Scientist: This site on a DUF2019 domain-containing protein from Marmoricola sp. OAE513 mixes aromatic and aliphatic side chains with lysines and asparagines, mostly on helices. How does a nanobody cover the greasy parts without burying polar groups unpaired?

The target: MNADVERTLARYRDKAEAHAPLTTDHVRKANRLFKAMHQLAKELRSTEEGRAALLTMLDHPLPGVRMNAAAECLPFAPDAAVPVIEAIEQLGVFESLSAKYTLIGYRNGTLNMDW

The starting nanobody, numbered sequentially rather than by an antibody scheme: EVQLVESGGGQVETGGSLRLSCQASGSVSKILFYAWFRQRPGKEREFVATIAGKEDNTTYGSSVKGRFTISRDNAKSTVYLQMNSLKPEDTAVYYCYAQAFGLQSWGQGTQVTVSS

In silico complex, binder last:
């Protein structure tokens, strides 16, 4: 793996792991981490090696990490991402709301992951 | 960023009705879904209802289904929660919520008090 890609993935993973356990009482921190994660995910998506690196996050043990990574993978790997998001929708956790409406937006063509 | 402002809370007798409003402003065109949550005394915030998509897809918490209705007026960027057949256990601070750009926005909350 390219050293720059490996470093970017590590930064993404660290922020994703910090973001996932945050509850409704840490909204500003959660949003700050999410913005940073999203920019790193866009950077990863820009190359074939970076896209492959991001796909490795779909097996993460935390549902919040899987949800965020799968959403970022929808533009380039929906066959891998959609089943992950569907499974999270069925868990009945807070992320299940995001999972449901992310899939609806993806399927009807209104989802924008390039913001 | 999205800003949310709730209104319409108040005091009402058991069996009564209230309608809450939530005015959204800012990056409203990017909102993925709106929701209402509530926080009852001594409890954590709990899910009440969601609305999203062109078809106004809705979901309700089991304790409010059949009594509460979420709706919206996109021209006014406003979300509503019609609360009927209110019970004392519906006493709570009600929060409007939106997710846009994957980011969370919460309103300040509006108090609903249902007297016996």
């Amino acid at each position: 793996m390219n050293a720059d890609v490996e470093r970017t993935l590590a930064r993404y993973r660290d922020k994703a792991e910090a973001h996932a356990p945050l509850t409704t009482d840490h909204v500003r921190k959660a949003n700050r981490l999410f913005k940073a994660m999203h920019q790193l995910a866009k950077e990863l998506r820009s190359t074939e090696e970076g896209r492959a690196a991001l796909l490795t996050m779909l097996d993460h043990p935390l549902p919040g990490v899987r949800m965020n990574a799968a959403a970022e993978c929808l533009p380039f790997a929906p066959d891998a991402a959609v089943p992950v998001i569907e499974a999270i929708e069925q868990l009945g956790v807070f992320e299940s709301l995001s999972a449901k409406y992310t899939l609806i937006g993806y399927r009807n063509g209104t989802l924008n992951m390039d913001w | 960023e999205v800003q949310l402002v709730e209104s319409g809370g108040g005091q009402v007798e058991t069996g009564g009705s209230l309608r809450l409003s939530c005015q959204a402003s800012g990056s409203v065109s990017k909102i993925l879904f709106y929701a209402w949550f509530r926080q009852r005394p001594g409890k954590e915030r709990e899910f009440v209802a969601t609305i999203a998509g062109k078809e106004d897809n809705t979901t309700y918490g089991s304790s409010v289904k059949g009594r509460f209705t979420i709706s919206r007026d996109n021209a006014k960027s406003t979300v509503y929660l019609q609360m009927n057949s209110l019970k004392p256990e519906d006493t709570a601070v009600y929060y409007c919520y939106a997710q846009a750009f994957g980011l969370q926005s919460w309103g300040q909350g509006t108090q609903v008090t249902v007297s016996s």

Colleague: Every structure and binding outcome here is a computer prediction, not a measurement. Initially, the binder's CDR1 and CDR2 gather around target L97 and Y101, while CDR3 reaches target N31, F34, K35 and W115.

Scientist: Consider I31V/L32I/A100S. In CDR1, L32 rests against target Y101; I31 and CDR3's A100 have no stable partner. Does this raise, lower or preserve predicted binding?

Colleague: It preserves predicted binding. I32 still meets target Y101, and V31 and S100 stay free, so the interface apparently changes little. The starting design remains the running best.

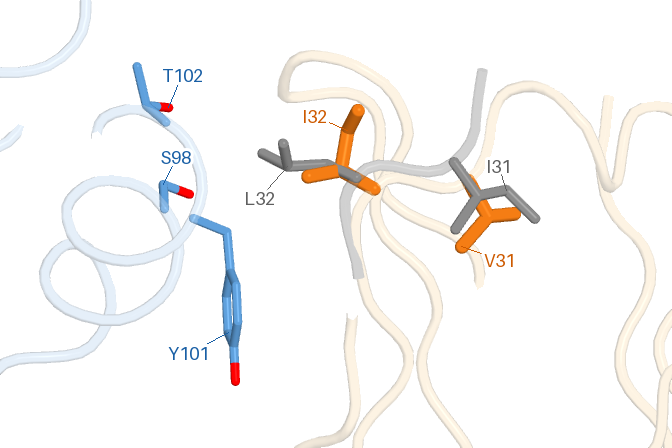
L32I and I31V near target S98, Y101 and T102, with old side chains gray, new ones orange and target residues blue. Each close-up shows one of several predicted models, with close polar atoms joined by dashes; some don't hold up in repeat predictions, and the text doesn't count them.

Scientist: Does L32I alone, at that same contact with target Y101, improve on the running best?

Colleague: No, predicted binding is on a par. Isoleucine covers the same ring, probably because it matches leucine in size and greasiness.

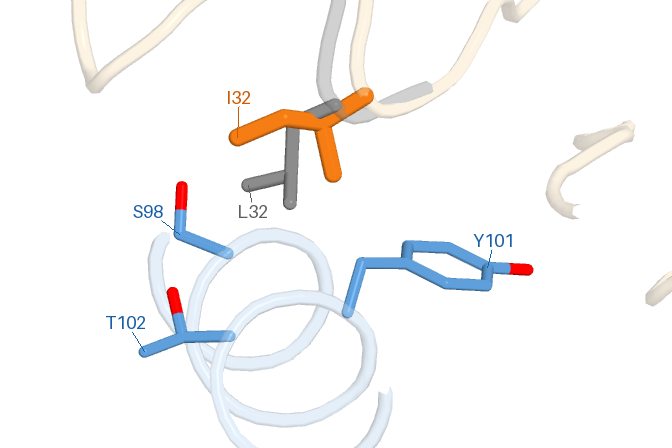
L32I beside target S98, Y101 and T102.

Scientist: How does G102S affect recognition? This CDR3 glycine only grazes target F34.

Colleague: Predicted recognition suffers. S102 lies against target F34 and hydrogen-bonds to target N68, and binder F101 gains contacts, but binder Y97 loses target F94. Perhaps the loop needs glycine's compactness or backbone freedom more than extra contacts.

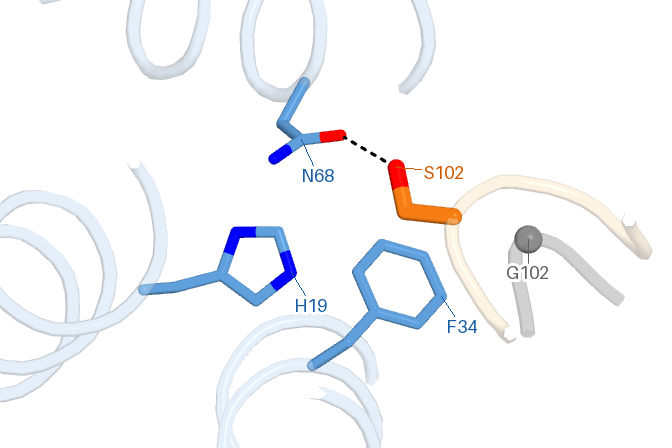
G102S with target H19, F34 and N68.

Scientist: Is K30D predicted to bind better or worse than the running best? This CDR1 lysine has no lasting target contact.

Colleague: Better, by prediction, and it becomes the running best. D30 has no stable partner either, but binder N57 now hydrogen-bonds to target K100 and makes packing and backbone hydrogen-bond contacts with target Y101. The charge reversal may act indirectly; local contacts don't explain it.

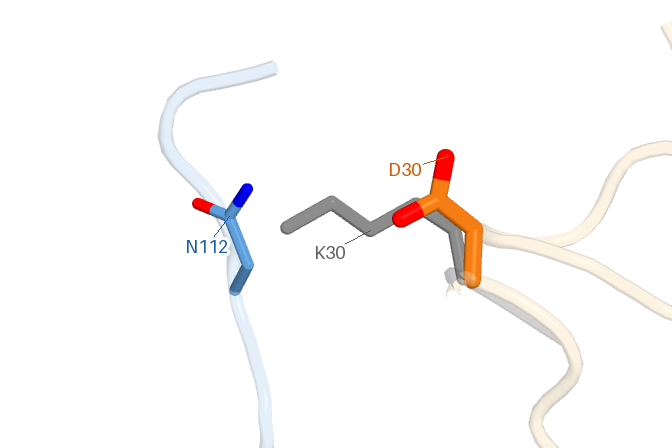
K30D near target N112.

Scientist: Is E55A likely to hurt? In CDR2, E55 brushes target I104 and N108.

Colleague: No, the predicted interaction stays about the same, and the change is left behind. A55 loses those glancing contacts, binder R45 leaves target T24, and binder N57 loses its backbone hydrogen bond. The glutamate seems to contribute little.

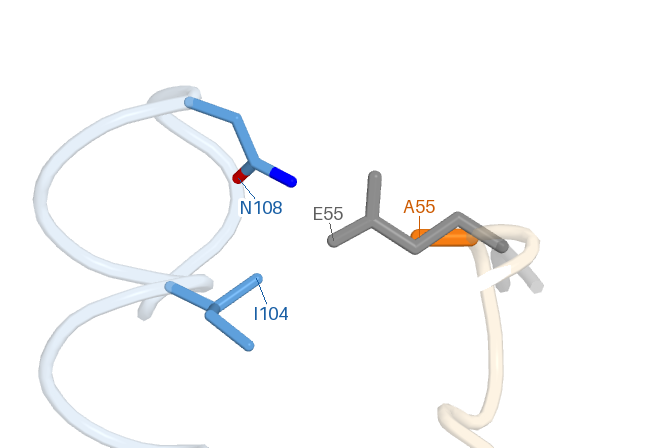
E55A near target I104 and N108.

Scientist: Is I51V/N57D/L103S expected to hold on more tightly? In CDR2, I51 skims target Y101 and N57 engages target K100, Y101 and I104. CDR3's L103 nestles among target N31, F34, K35 and W115.

Colleague: Seemingly not; its predicted grip loosens greatly and the binder shifts. V51 and D57 make no stable contact, and S103 merely brushes target F34. Serine is plausibly too small and polar for that patch, though the three changes can't be separated.

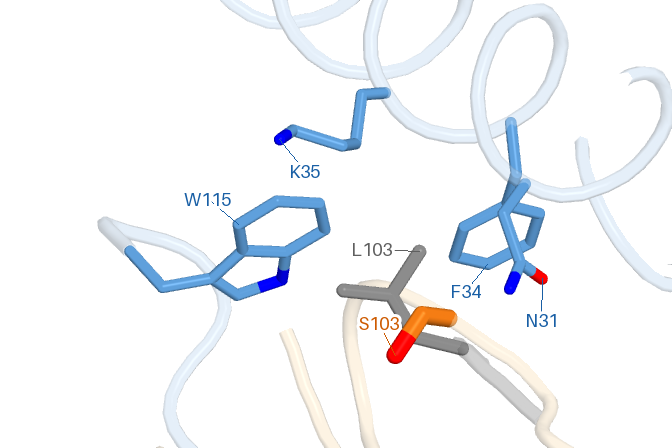
L103S with target N31, F34, K35 and W115.

Scientist: Consider G102I, where the glycine lightly touches target N31 and F34. What happens to predicted binding?

Colleague: Predicted binding drops sharply. I102 presses on target F34, A71 and E72, but the binder moves: its L32 leaves target Y101 and its N57 loses both hydrogen bonds. A branched side chain here probably levers the other loops out of place.

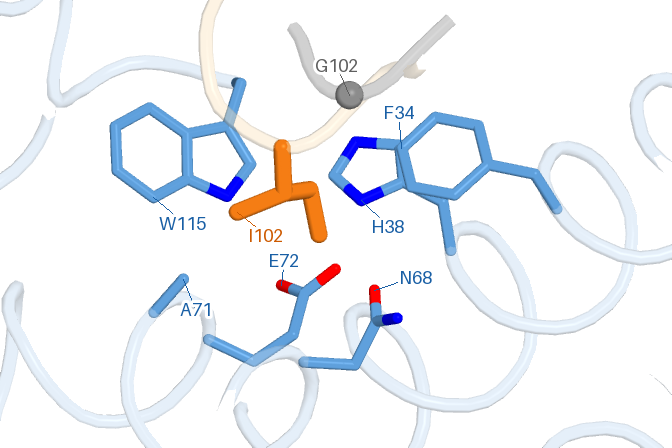
G102I among target F34, N68, A71 and E72.

Scientist: Does E55D/Y97W/G102E improve on the running best? E55 brushes target I104 and N108, CDR3's Y97 leans on target F94, and G102 skims target N31 and F34.

Colleague: No, predicted binding declines steeply. No reliable binding arrangement emerges, so there are no contacts to interpret. Replacing the glycine is a suspect, given the earlier variants, but the other changes may contribute.

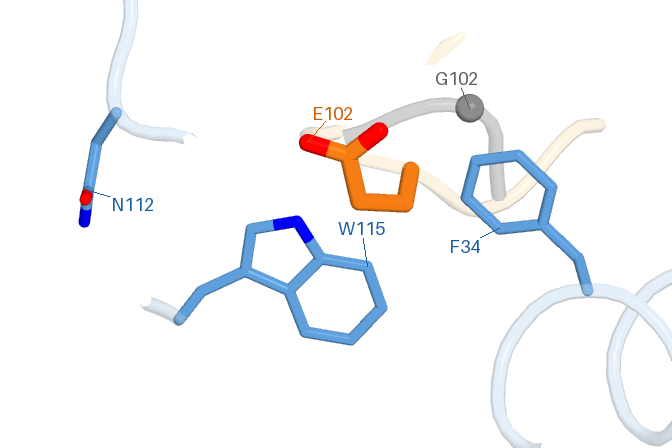
G102E with target F34, N112 and W115.

Scientist: What does F33V do to recognition? This CDR1 ring spans target L97 and Y101.

Colleague: Predicted recognition suffers badly. V33 retains only target Y101, binder L32 loses that ring, and binder N57 loses its hydrogen bonds. Valine is probably too short to bridge both target residues, which unsettles the neighbours.

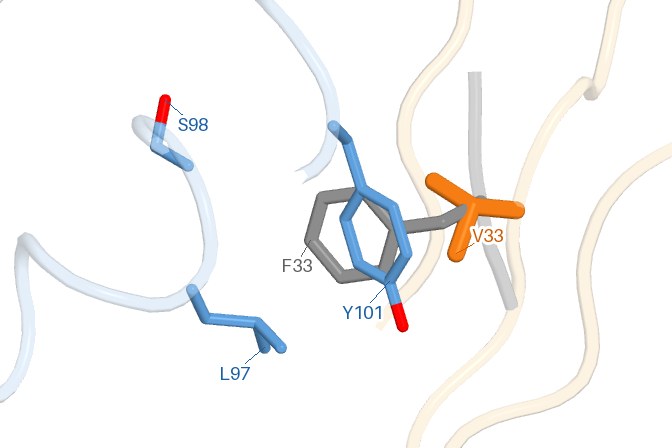
F33V facing target L97, S98 and Y101.

Scientist: Is T50I/N57R/G102L predicted to bind better or worse? CDR2's T50 contacts target L97 and Y101, hydrogen-bonding to the latter. N57 engages target K100, Y101 and I104, and G102 grazes target N31 and F34.

Colleague: Worse, in the prediction. I50 keeps only its packing on target Y101, having no hydroxyl to bond with, and R57 just brushes target I104. L102 reaches target F34 and N68, while binder F33 loses target L97. Lost hydrogen bonds and bulk at 102 could both matter.

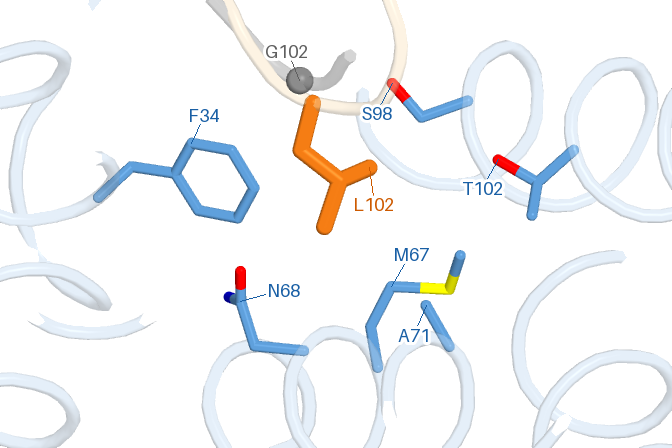
G102L among target F34, M67, N68 and A71.

Scientist: Is L32I/K54H/E55A likely to hurt? L32 sits on target Y101, CDR2's K54 grazes target T110, and E55 brushes target I104 and N108.

Colleague: No, it is predicted to help, and all three changes join K30D in the running best. H54 lies against target T110 and forms a backbone hydrogen bond with target N108, while I32 and A55 touch what their predecessors did. Binder F101 gains target F34, although binder F37 loses target F94. Histidine's compact ring may suit this loop edge, but no variant isolates it, so credit belongs to the combination.

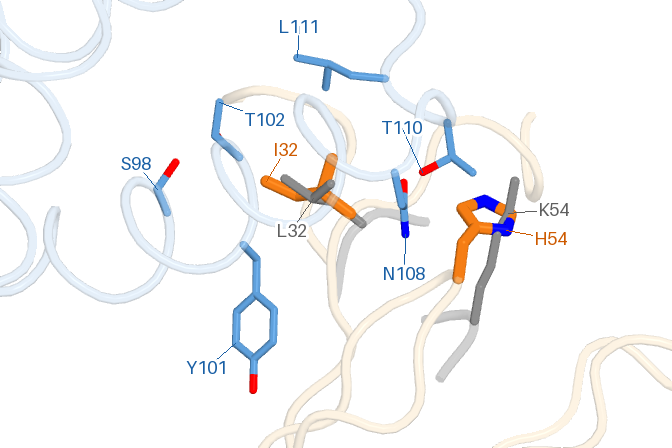
L32I and K54H with target Y101, N108, T110 and L111.

Scientist: Is I51N/A52M/Q99N expected to hold on more tightly? In CDR2, I51 skims target Y101 and A52 sits against it; CDR3's Q99 hydrogen-bonds to target S98.

Colleague: Seemingly not; the predicted grip is much looser. N51 loses contact, M52 extends to target I104, and N99 keeps the bond. Binder H54 loses its bond to target N108. Methionine's bulk or a polar residue at 51 might distort CDR2.

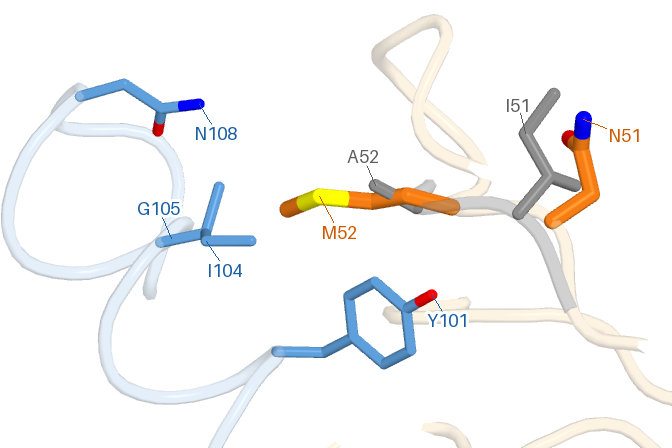
A52M and I51N near target Y101, I104 and N108.

Scientist: Consider I32Y, where isoleucine rests on target Y101. Is predicted binding raised, lowered or preserved?

Colleague: Lowered, the prediction says. Y32 meets target L111 instead, binder H54 loses its bond to target N108, and binder F101 leaves target F34. The ring probably fits poorly in a space suited to leucine or isoleucine.

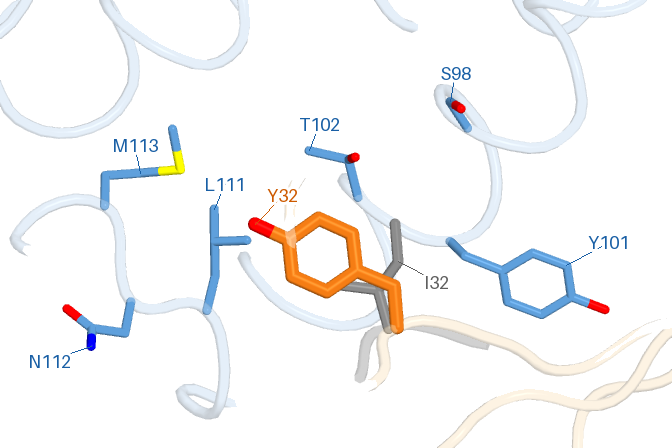
I32Y with target Y101, T102 and L111.

Scientist: Does F33R/N57S/Q104Y improve on the running best? F33 spans target L97 and Y101, and N57 touches target I104. CDR3's Q104 lies on target V27, with backbone-mediated hydrogen bonds to target T23 and N31.

Colleague: No, predicted binding is level, so it isn't carried forward. R33 still spans both residues, presumably using its long aliphatic stem. S57 hydrogen-bonds to target Y101, and Y104 keeps the bond to target N31 and adds one to target S98. These may offset binder T50 losing its hydrogen bond and binder I32 leaving target Y101.

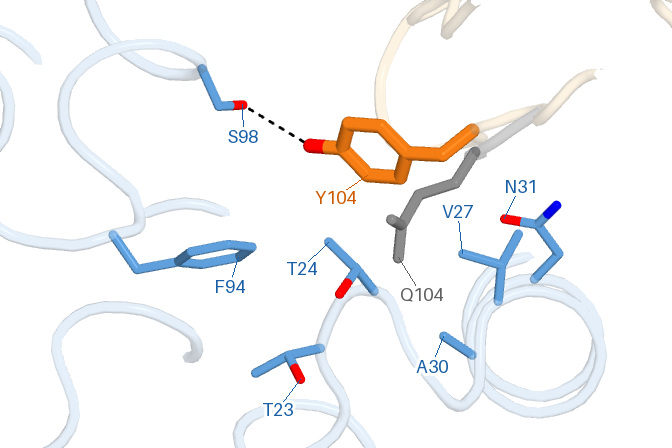
Q104Y among target T23, V27, N31 and S98.

Scientist: How does L103V affect recognition? The leucine touches target N31, F34, K35 and W115.

Colleague: Predicted recognition looks essentially the same, and leucine stays. V103 gives up target F34 but holds the others, suggesting that a smaller aliphatic side chain suffices.

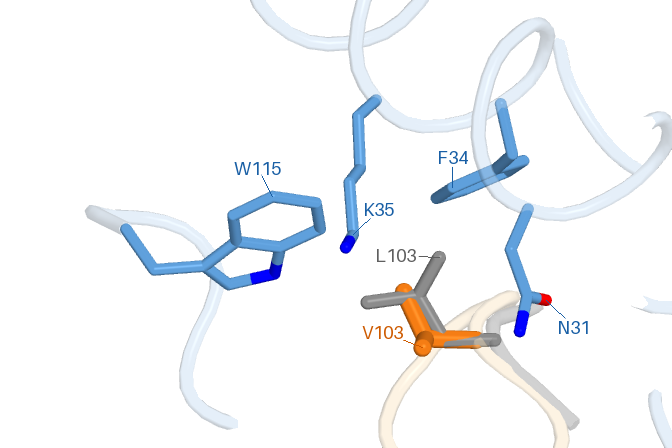
L103V with target N31, F34, K35 and W115.

Scientist: Is F33W/T50H/A55I predicted to bind better or worse? F33 and T50 both contact target L97 and Y101, T50 with a hydrogen bond, and A55 grazes target I104 and N108.

Colleague: Far worse, as modelled. W33 and H50 keep those contacts, but I55 has none. Binder H54 loses target N108 and T110, and binder E1 loses a salt bridge to target K35. Three larger side chains may together prevent close seating.

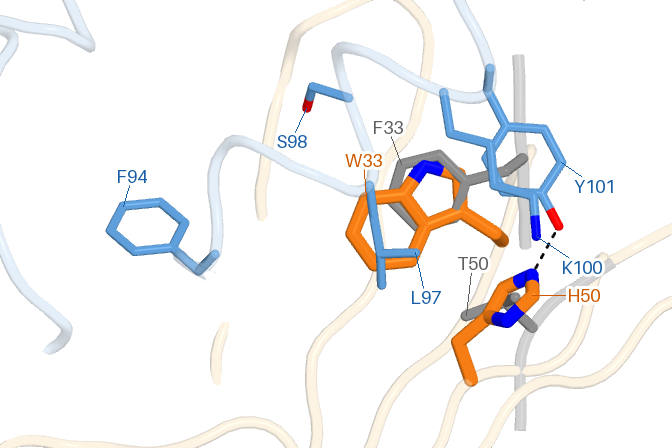
F33W and T50H near target L97, K100 and Y101.

Scientist: Is A52G likely to hurt? The alanine's methyl sits against target Y101.

Colleague: No, the predicted interaction stays about the same, and alanine is retained. G52 only skims the ring, binder I32 loses it, and binder H54 loses its hydrogen bond. The contacts don't explain this tolerance, but it suggests none of these is indispensable.

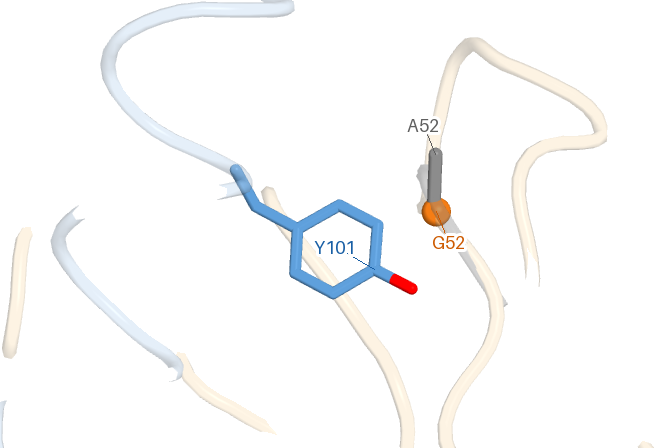
A52G beside target Y101.

Scientist: Is A52P/F101Y/L103F expected to hold on more tightly? A52 touches target Y101. In CDR3, F101 contacts target F34, L111, N112 and W115, and L103 contacts target N31, F34, K35 and W115.

Colleague: Seemingly not; its predicted grip loosens. P52 keeps its contact, and the new tyrosine loses target F34 but hydrogen-bonds to the backbone of target N112. F103 merely brushes target N31, and binder H54 disengages. Phenylalanine may not fit leucine's niche, or proline may strain CDR2.

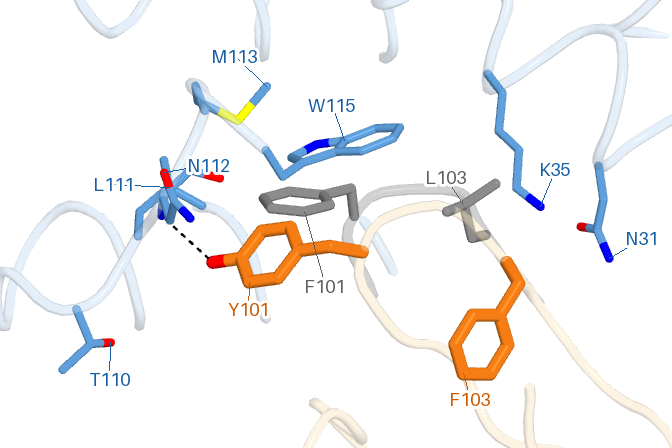
F101Y and L103F with target N31, K35, N112 and W115.

Scientist: Consider H54W/A55I/Q104K. H54 engages target N108 and T110, A55 grazes target I104 and N108, and Q104 contacts target T23, V27 and N31. What happens to predicted binding?

Colleague: Predicted binding falls a long way. W54 loses the hydrogen bond and only skims target T110, while I55 brushes target I104. K104 keeps the bond to target N31 but trades target T23 and V27 for the backbone of target L22. Bulk at CDR2's tip is a plausible cause, though the lysine could contribute.

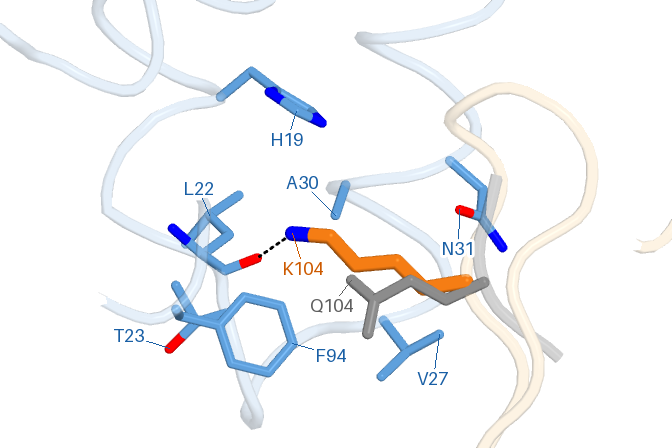
Q104K near target L22, T23, V27 and N31.

Scientist: Which design is best overall?

Colleague: K30D/L32I/K54H/E55A, predicted to bind far better than the start, with a confidently modelled interface in which binder D30 hydrogen-bonds to target N112.

Its sequence: EVQLVESGGGQVETGGSLRLSCQASGSVSDIIFYAWFRQRPGKEREFVATIAGHADNTTYGSSVKGRFTISRDNAKSTVYLQMNSLKPEDTAVYYCYAQAFGLQSWGQGTQVTVSS

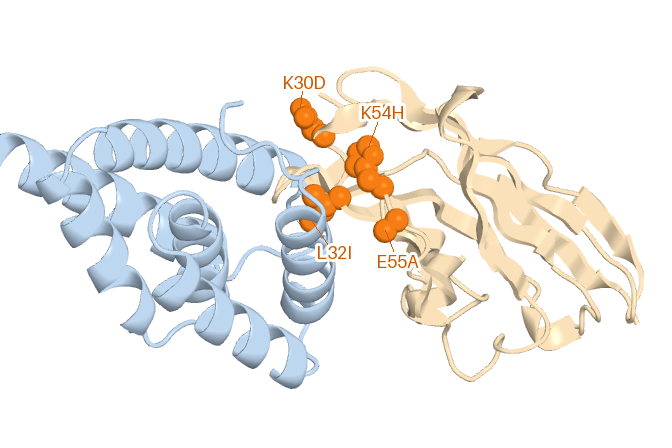
The final complex, with the target pale blue, the binder pale orange and side chains that differ from the start as orange spheres.

Scientist: So what does this target want from a binder?

Colleague: The predictions favor covering target L97 and Y101 with a long or aromatic side chain at binder 33, flanked by leucine or isoleucine at 32, a small residue at 52 and threonine at 50. Around target F34 and W115, they favor binder F101 and an aliphatic residue at 103, with glycine between them. Binder Q99 and Q104 supply hydrogen bonds, and binder W106 covers target T24 and V27. At the rim, they favor aspartate at binder 30, and histidine at 54 in combination with I32 and A55.

They disfavor every replacement tried for binder G102, valine at 33 and tyrosine at 32. Less certainly, since these come with other changes, they argue against serine or phenylalanine at binder 103 and extra bulk in CDR2.